# Fitting a nanobody to the helical face of a homing endonuclease

A tyrosine sits partway along one helix of the target, a homing endonuclease, offering both an aromatic face and a hydroxyl group. A histidine lies about one turn beyond it, and a glutamate two turns before it.

Target sequence: MMMHYGYVIAYKDKPGFVLPYEYGGCCKVFSDEAKAKNEYEALKAYLEHKFVTRVKSVERRVVPRKWWFPKVLIVTTRYSDDELKSLRQIINTLHVKKVRLA

The binder is a 125-residue nanobody, which starts as: QVQLVESGGGVVQTGDSLMLSCTVSGHISDNYVTGWFRQTPRKQREFVAAIFSIDDSAIYGNSVKGRFTVSRDNAKNMVYLRMNSLKPEDTAVYFCAVIPPEDFPGVFLSGRGYWGQGTQVTVSS

Structure prediction before any mutation:
């Protein structure tokens, strides 16, 4: 019986617990290891950038004003120290993992 | 519909500089990511660089960090990749792509988003 395999990007949440990295609540499963490794490099670079800058999200907010043009604000949300520790753990343990698909 | 056209590729010598352009046309939000990728016949597509439209922050792949710079001109809807200290290993077809930031980087590699047709860069020794 042929084993069918795929690849995911994963990290260690805590000792003995490997979790898939999720994009908007779903993980991506790759049939090609090289595609997974390329995704891993882009993802790792992105997470490292977020760690170094401490920027969690950036939003454009339009504030209406009664007698004037609307004010446009750039709202930046930053990681807490605890969130940065969690992000460091993800970055340090991020890897491509081969998984059995059925 | 969004269209992307890369330009600026060519044949250069080791150590030269080159600037690629990506023209983005069509209806797109004011919060998006433009990524540069490259591909050779023997390797899979490799992440090169990306720039976020909301704050112009940029990220780079390890193989190009310190040599390449991504920038954009919002008024012209253009994104640039300035490539300095070029090496033969940089020889590839270079693609630009656009997606919403919440989908980056996974959508780029899953085939979602908008992609250009690519421009060839060849670096001779």
């Amino acid at each position: 019986m042929m084993m069918h395999y795929g690849y995911v990007i994963a990290y260690k949440d805590k000792p003995g617990f490997v979790l898939p990295y999720e994009y908007g609540g779903c993980c991506k499963v790759f049939s090609d290891e090289a595609k997974a490794k390329n995704e891993y490099e882009a993802l790792k670079a992105y997470l490292e950038h977020k760690f170094v800058t401490r920027v969690k999200s950036v939003e454009r907010r339009v504030v209406p004003r009664k007698w004037w043009f609307p004010k446009v604000l750039i709202v930046t949300t930053r990681y807490s120290d605890d969130e940065l520790k969690s992000l460091r753990q993800i970055i340090n343990t991020l890897h491509v993992k081969k998984v059995r698909l059925a | 519909q969004v269209q992307l056209v890369e330009s600026g590729g060519g044949v250069v010598q080791t150590g030269d500089s080159l600037m690629l352009s990506c023209t983005v046309s069509g209806h797109i939000s004011d919060n998006y990511v433009t990524g540069w990728f490259r591909q050779t016949p023997r390797k899979q597509r490799e992440f090169v660089a990306a720039i976020f439209s909301i704050d112009d922050s940029a990220i780079y792949g390890n193989s190009v960090k310190g040599r390449f710079t991504v920038s954009r001109d919002n008024a012209k809807n253009m994104v640039y990749l300035r490539m300095n200290s070029l090496k033969p290993e940089d020889t590839a077809v270079y693609f630009c792509a656009v997606i919403p930031p919440e989908d980056f980087p996974g959508v780029f590699l899953s085939g979602r988003g908008y992609w250009g047709q690519g421009t060839q860069v060849t670096v001779s020794s």

All structures here are generated by a model, and every effect on binding is predicted from them rather than measured. Numbering runs sequentially along each chain, without an antibody scheme. Edits always refer to the binder, and each candidate is built on the running best and compared with it.

## Position 52 in CDR2 and position 109 in CDR3

The predicted effect of Phe52Leu is unfavorable for binding. The edit replaces an aromatic ring in CDR2 with a smaller, branched side chain. Neither the starting design nor this candidate can be placed reliably on the target, so contacts cannot explain the difference. Phenylalanine stays.

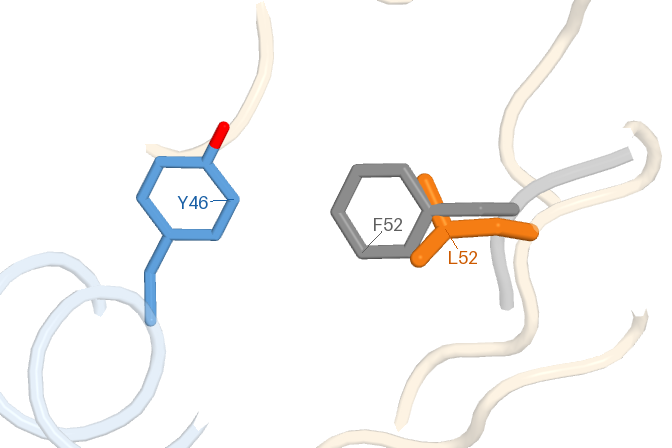
Phe52Leu near target Tyr46, with the old side chain in gray, the new one in orange and the target residue in blue. The close-ups each come from a single predicted structure, whose polar contacts are dashed; the text goes by what most predictions agree on, which may be fewer bonds.

The modelled interaction between the target and the Leu109Ala variant benefits greatly. The nanobody now takes up a well-defined position, with its Ala109 resting against target Lys28 and Phe30. A methyl group probably fits a space there that is too tight for leucine, allowing CDR3 to settle along the helix. This candidate becomes the running best.

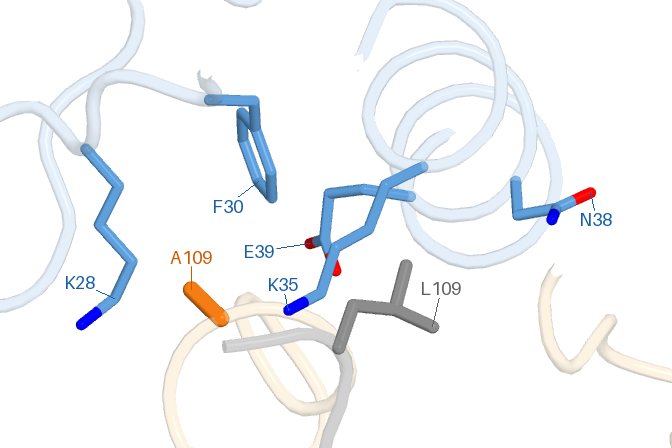
Leu109Ala with target Lys28, Phe30, Lys35, Asn38 and Glu39.

## The loops along the target helix

For Asn31Phe + Ser57Thr + Phe104Leu + Ala109Tyr, the computed consequence for complex formation is a large loss. In the running best, binder Asn31 hydrogen-bonds to the backbone of target Val58, Ser57 hydrogen-bonds to target His49, and Phe104 lies against target Ala42 and Tyr46. The candidate has no dependable placement. Tyrosine at 109 may crowd target Lys28 and Phe30, although any of the four edits could contribute.

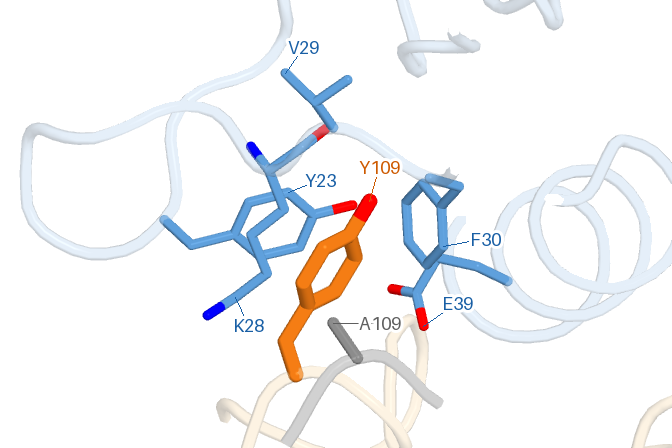
Ala109Tyr, with the variant laid onto the earlier pose, near target Tyr23, Lys28, Phe30 and Glu39.

Phe52Tyr + Ile59Leu + Pro105Ser + Val107Ile is predicted to be strongly unfavorable for binding. Before the edits, binder Phe52 and Ile59 both touch target Tyr46 and His49, Pro105 nestles among target Tyr23, Leu43 and Tyr46, and the Val107 backbone hydrogen-bonds to target Glu39. Afterwards no clear arrangement remains. Three of the edited positions surround the same tyrosine, so even modest changes in shape or polarity may add up.

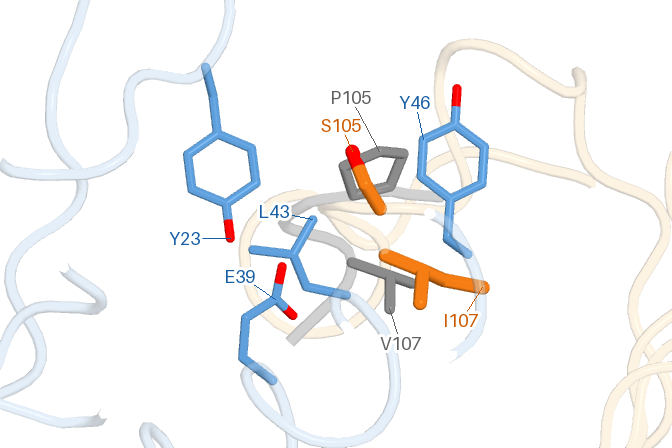
Pro105Ser + Val107Ile with target Tyr23, Glu39, Leu43 and Tyr46.

The predicted interaction with the target suffers badly in the Ser57Arg variant. Serine's hydrogen bond to target His49 gives way to simple packing. Binder Ile54 and Asp55 gain contacts along the target stretch from Val58 to Arg60, but binder Asn31, Gln44 and Phe52 lose their packing with target Val58, Asp32 and His49, respectively. In this setting, the long side chain seems to fit only at a cost elsewhere.

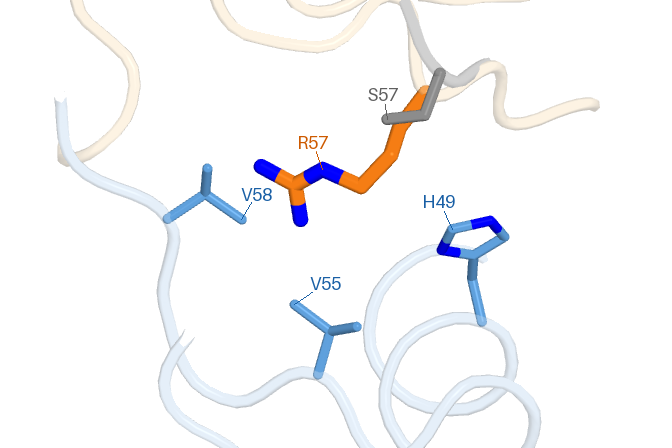
Ser57Arg, with the old binder laid onto the new pose, near target His49, Val55 and Val58.

Asp55Gly + Gly106Ser + Ala109Leu + Ser110Trp brings a large loss in predicted complex formation. Beforehand, binder Asp55 only grazes target His49 and Thr53, Ser110 has no consistent partner, and the Gly106 backbone hydrogen-bonds to target Glu39. The candidate cannot be positioned with confidence. Restoring the starting leucine at 109 is a plausible cause, given the gain from removing it, but that edit is not isolated here.

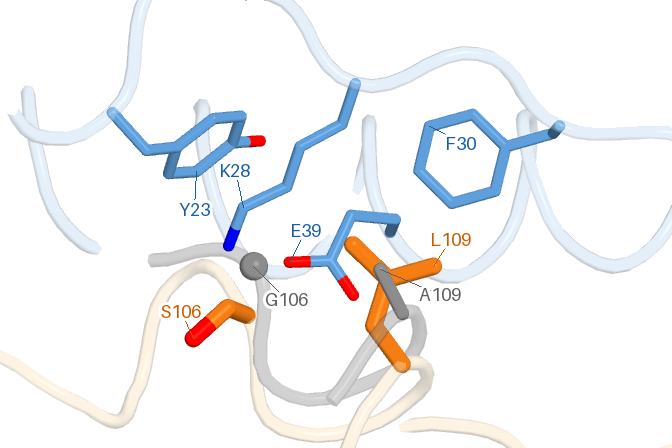
Gly106Ser + Ala109Leu with target Tyr23, Lys28, Phe30 and Glu39.

## Around target Tyr46 and His49

The computed effect of Ser57Phe is strongly unfavorable for binding. The ring leans on target His49 but cannot replace serine's hydrogen bond, and the nanobody shifts. New hydrogen bonds link binder Asp55 to target His49 and the binder's Phe47 backbone to target Asn38, while binder Gln44 loses its hold on target Asp32 and Lys35. The new contacts apparently do not compensate for those displaced.

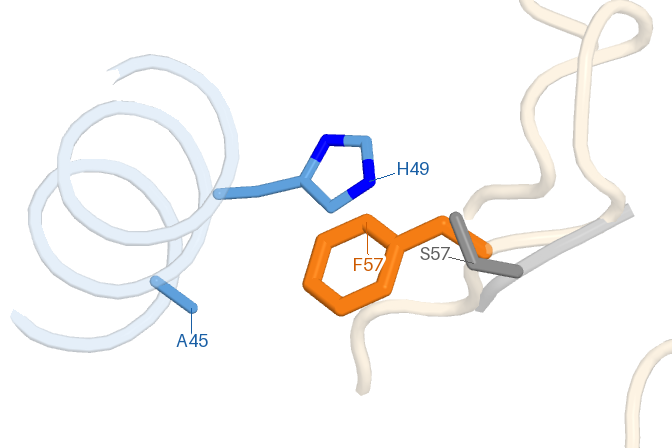
Ser57Phe, with the old binder laid onto the new pose, near target Ala45 and His49.

The modelled interaction between the target and the Phe104Ser variant suffers greatly. Phenylalanine covers target Ala42 and Tyr46, on successive turns of the helix, whereas with serine the complex has no settled geometry. A small polar side chain presumably leaves too much of this nonpolar patch uncovered.

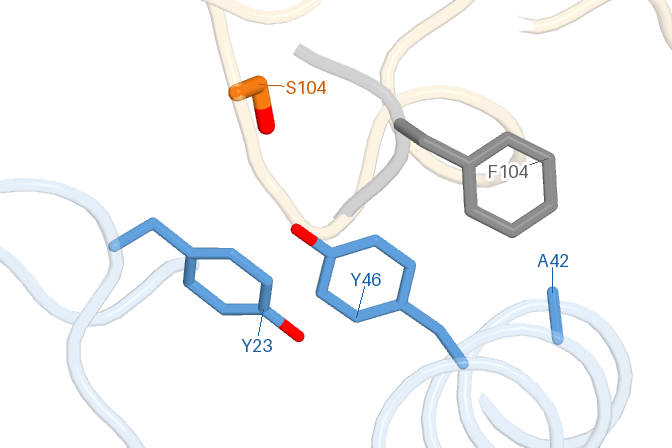
Phe104Ser, with the variant laid onto the earlier pose, near target Tyr23, Ala42 and Tyr46.

For Phe52Thr + Phe104Met + Gly106Pro + Phe108Gly, the expected consequence for complex formation is a large loss. Three interface rings disappear, including binder Phe108, which lies along target Lys35, Asn38 and Glu39. Proline at 106 also lacks the backbone NH that glycine can offer target Glu39. No reliable placement survives, and the damage cannot be assigned to one edit.

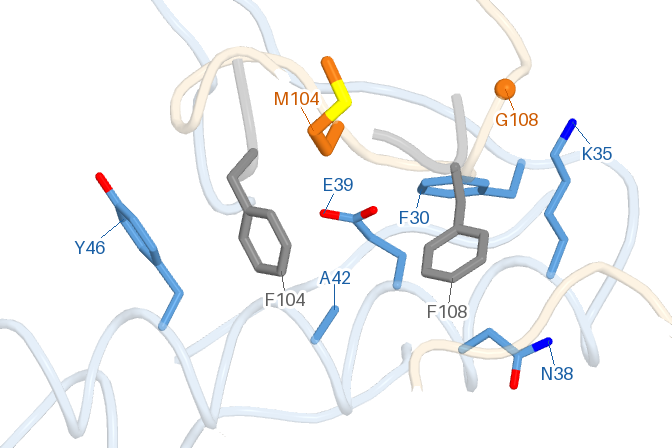
Phe104Met + Phe108Gly, with the variant laid onto the earlier pose, near target Lys35, Asn38, Glu39, Ala42 and Tyr46.

Phe104Tyr is predicted to be strongly unfavorable for binding. Only a hydroxyl is added to the ring that meets target Ala42 and Tyr46, yet the nanobody's position becomes uncertain. The hydroxyl may lack room or a hydrogen-bonding partner. Together with the serine result, this suggests a closely fitted site that prefers a large, wholly nonpolar side chain.

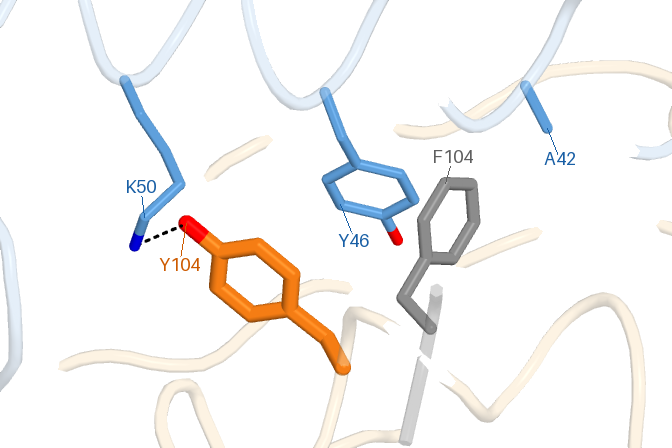
Phe104Tyr with target Ala42, Tyr46 and Lys50.

The computed interaction suffers severely with Asp30Tyr + Ile59Phe + Pro101Leu + Gly106Asn. In the running best, binder Asp30 forms a salt bridge with target Arg60, and Ile59 fits against target Ala45, Tyr46 and His49. The backbones of binder Pro101 and Gly106 hydrogen-bond to target Tyr46 and Glu39, respectively. The candidate finds no definite fit, which could reflect the lost charge, added bulk or altered loop shape. The running best still carries only Leu109Ala.

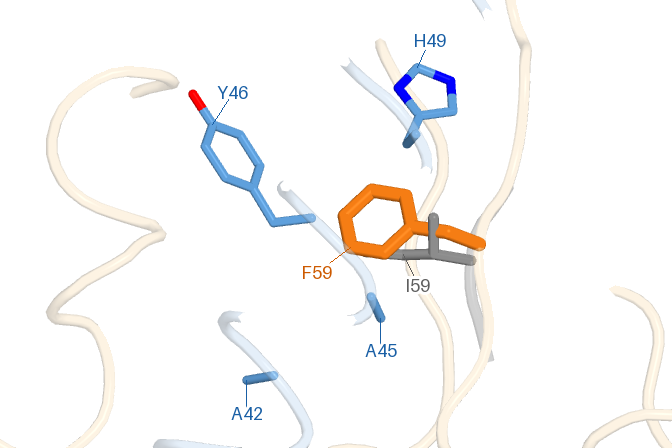
Ile59Phe with target Ala42, Ala45, Tyr46 and His49.

## CDR3 near target Glu39 and CDR2 near target His49

Phe108Leu brings a gain in predicted complex formation. Leucine keeps phenylalanine's packing against target Asn38 and Glu39 and its backbone hydrogen bond to Glu39, while giving up target Lys35. Neighboring binder Ala109 trades its contacts with target Lys28 and Phe30 for a backbone hydrogen bond to target Glu39. The smaller side chain may let the loop turn its backbone toward that carboxylate. The edit joins the running best.

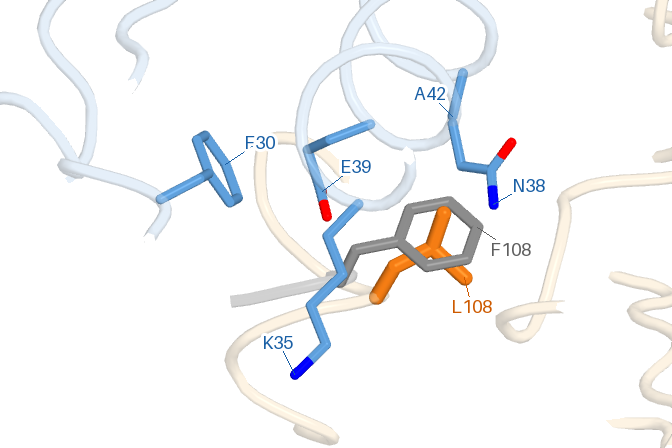
Phe108Leu with target Phe30, Lys35, Asn38, Glu39 and Ala42.

On this new background, the predicted effect of Ser57Arg is unfavorable for binding. Arginine again lies against target His49 without reproducing serine's hydrogen bond. Binder Asp55 bonds to the histidine instead, which appears not to make up the difference, and the edit is dropped.

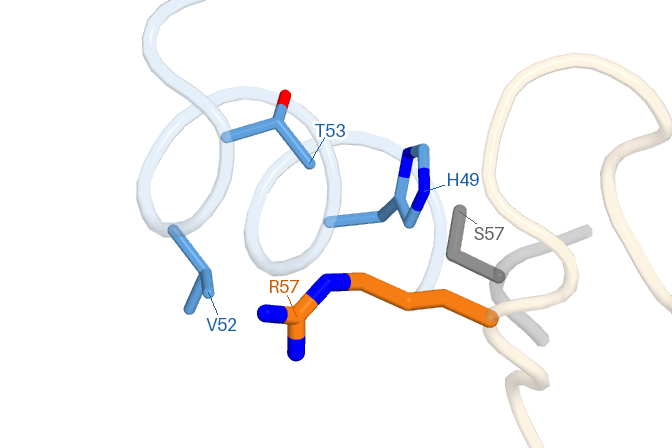
Ser57Arg with target His49, Val52 and Thr53.

The modelled interaction between the target and the Asp55Pro + Ser57Arg + Ile99Ala + Pro101Ala variant benefits. Where aspartate makes only glancing contact, binder Pro55 sits against target His49, Thr53 and Val55. Binder Arg57 now hydrogen-bonds to target His49 and also lies along it and target Val52. Proline may shape CDR2 for the arginine or remove a competing acidic group, though neither idea is tested alone.

In CDR3, position 99 has no regular target contact before or after, and Ala101 merely brushes target Tyr46, losing proline's backbone hydrogen bond. Binder Val107 and Leu108 lose their backbone bonds to target Glu39, while binder Ala109 regains contact with target Phe30. All four edits pass into the running best, with their separate contributions unresolved.

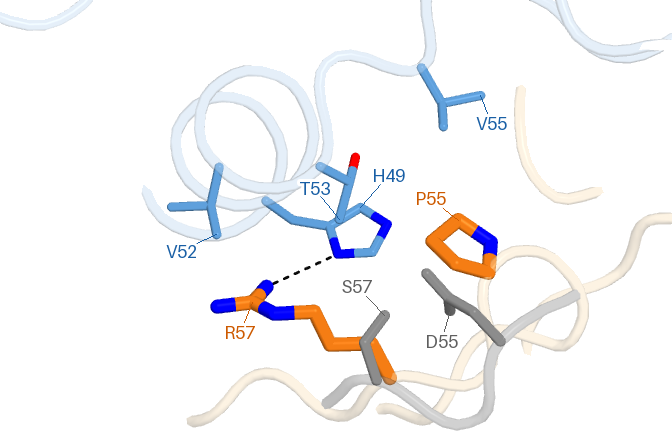
Asp55Pro + Ser57Arg with target His49, Val52, Thr53 and Val55.

For Leu108Asn, the computed consequence for complex formation is a loss. Leucine rests on target Asn38, whereas asparagine, similar in size but polar, finds no lasting partner. Binder Ala101 picks up a backbone bond to target Tyr46, but the losses include the salt bridge from binder Asp30 to target Arg60 and the contact of binder Ala109 with target Phe30. A nonpolar side chain at 108 probably helps seat the loop, and leucine stays.

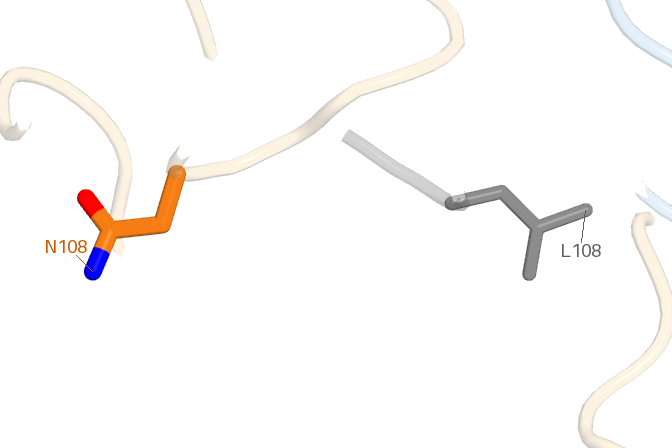
Leu108Asn, with the old binder laid onto the new pose and no target residue close enough to draw.

Phe52Glu is predicted to be strongly unfavorable for binding. The phenylalanine ring meets target Tyr46 and His49, and with glutamate the nanobody has no trustworthy placement. Burying a carboxylate between those rings is likely to be costly. Since leucine also fares worse in the starting design, the preference may be for an aromatic surface as well as for nonpolar character.

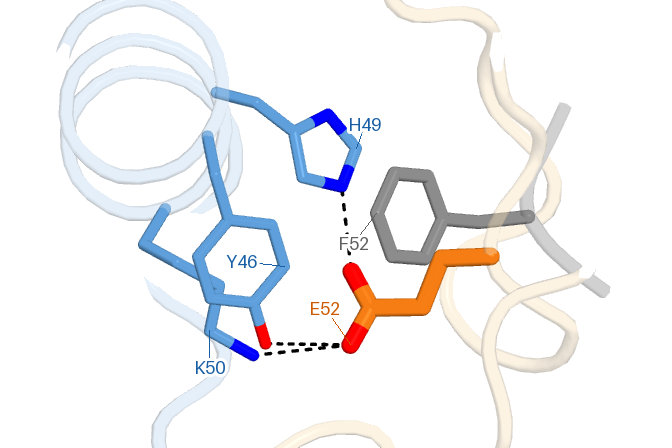
Phe52Glu with target Tyr46, His49 and Lys50.

The predicted interaction with the target suffers greatly in the Arg57Ser variant. Serine keeps a hydrogen bond to target His49 but lacks arginine's packing against that residue and target Val52. Farther away, binder Leu108 leaves target Asn38, and binder Ala109 loses target Phe30 and Glu39. This reversal isolates arginine's value in the present background, although it does harm in both earlier ones. It seems to pay only when it can hydrogen-bond and pack at once, and it is retained.

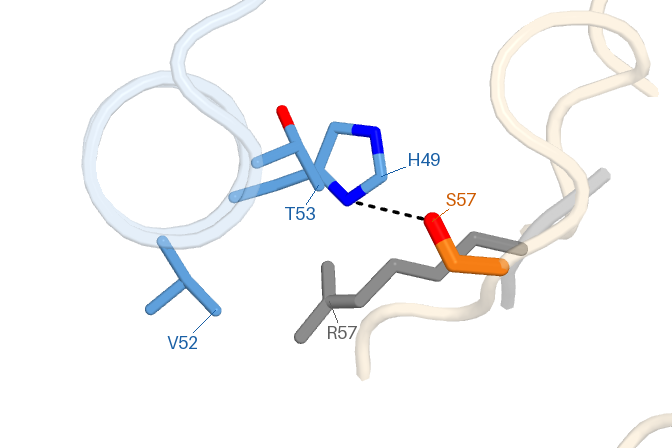
Arg57Ser with target His49, Val52 and Thr53.

## The whole interface

The best design overall carries Asp55Pro + Ser57Arg + Ile99Ala + Pro101Ala + Phe108Leu + Leu109Ala. Its interface is modelled with confidence, and its predicted binding is far better than that of the starting design.

Final sequence: QVQLVESGGGVVQTGDSLMLSCTVSGHISDNYVTGWFRQTPRKQREFVAAIFSIPDRAIYGNSVKGRFTVSRDNAKNMVYLRMNSLKPEDTAVYFCAVAPAEDFPGVLASGRGYWGQGTQVTVSS

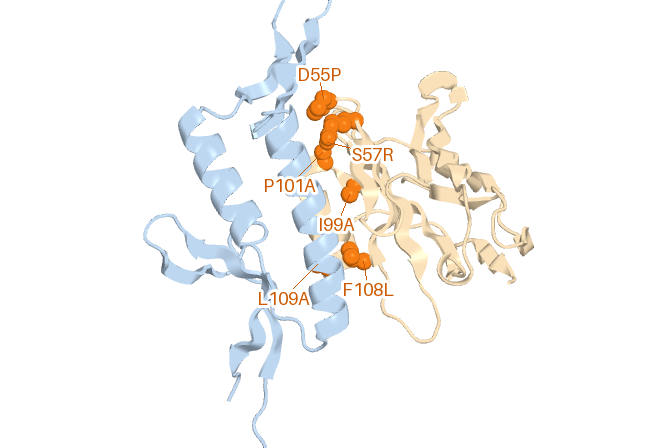
The final complex, with the target in pale blue, the binder in pale orange and the side chains that differ from the start as orange spheres.

The predictions favor a binder that covers target Ala42, Tyr46 and His49 with closely fitted nonpolar side chains. Single edits support phenylalanine at binder positions 52 and 104. Binder Ile59 and Pro105 complete this patch, though they are only edited in combinations.

Toward target Phe30, Asn38 and Glu39, the predictions favor a small alanine at binder 109 and a medium-sized nonpolar leucine at 108, with the CDR3 backbone available to the glutamate. At target His49, they favor a hydrogen bond from binder 57: serine in the original loop or, better, arginine accompanied by Pro55, Ala99 and Ala101. Polar contacts line the rim, pairing binder Asp30, Gln44 and Asn62 with target Arg60, Asp32 and Glu41, respectively, but none is tested alone.

The predictions argue against leucine or glutamate at binder 52, serine or even tyrosine at 104, asparagine at 108, bulk at 109, and a large side chain at 57 that gives up the hydrogen bond. Replacing binder Gly106 also calls for caution, since every candidate that does so is predicted to bind far worse, although always with other edits alongside.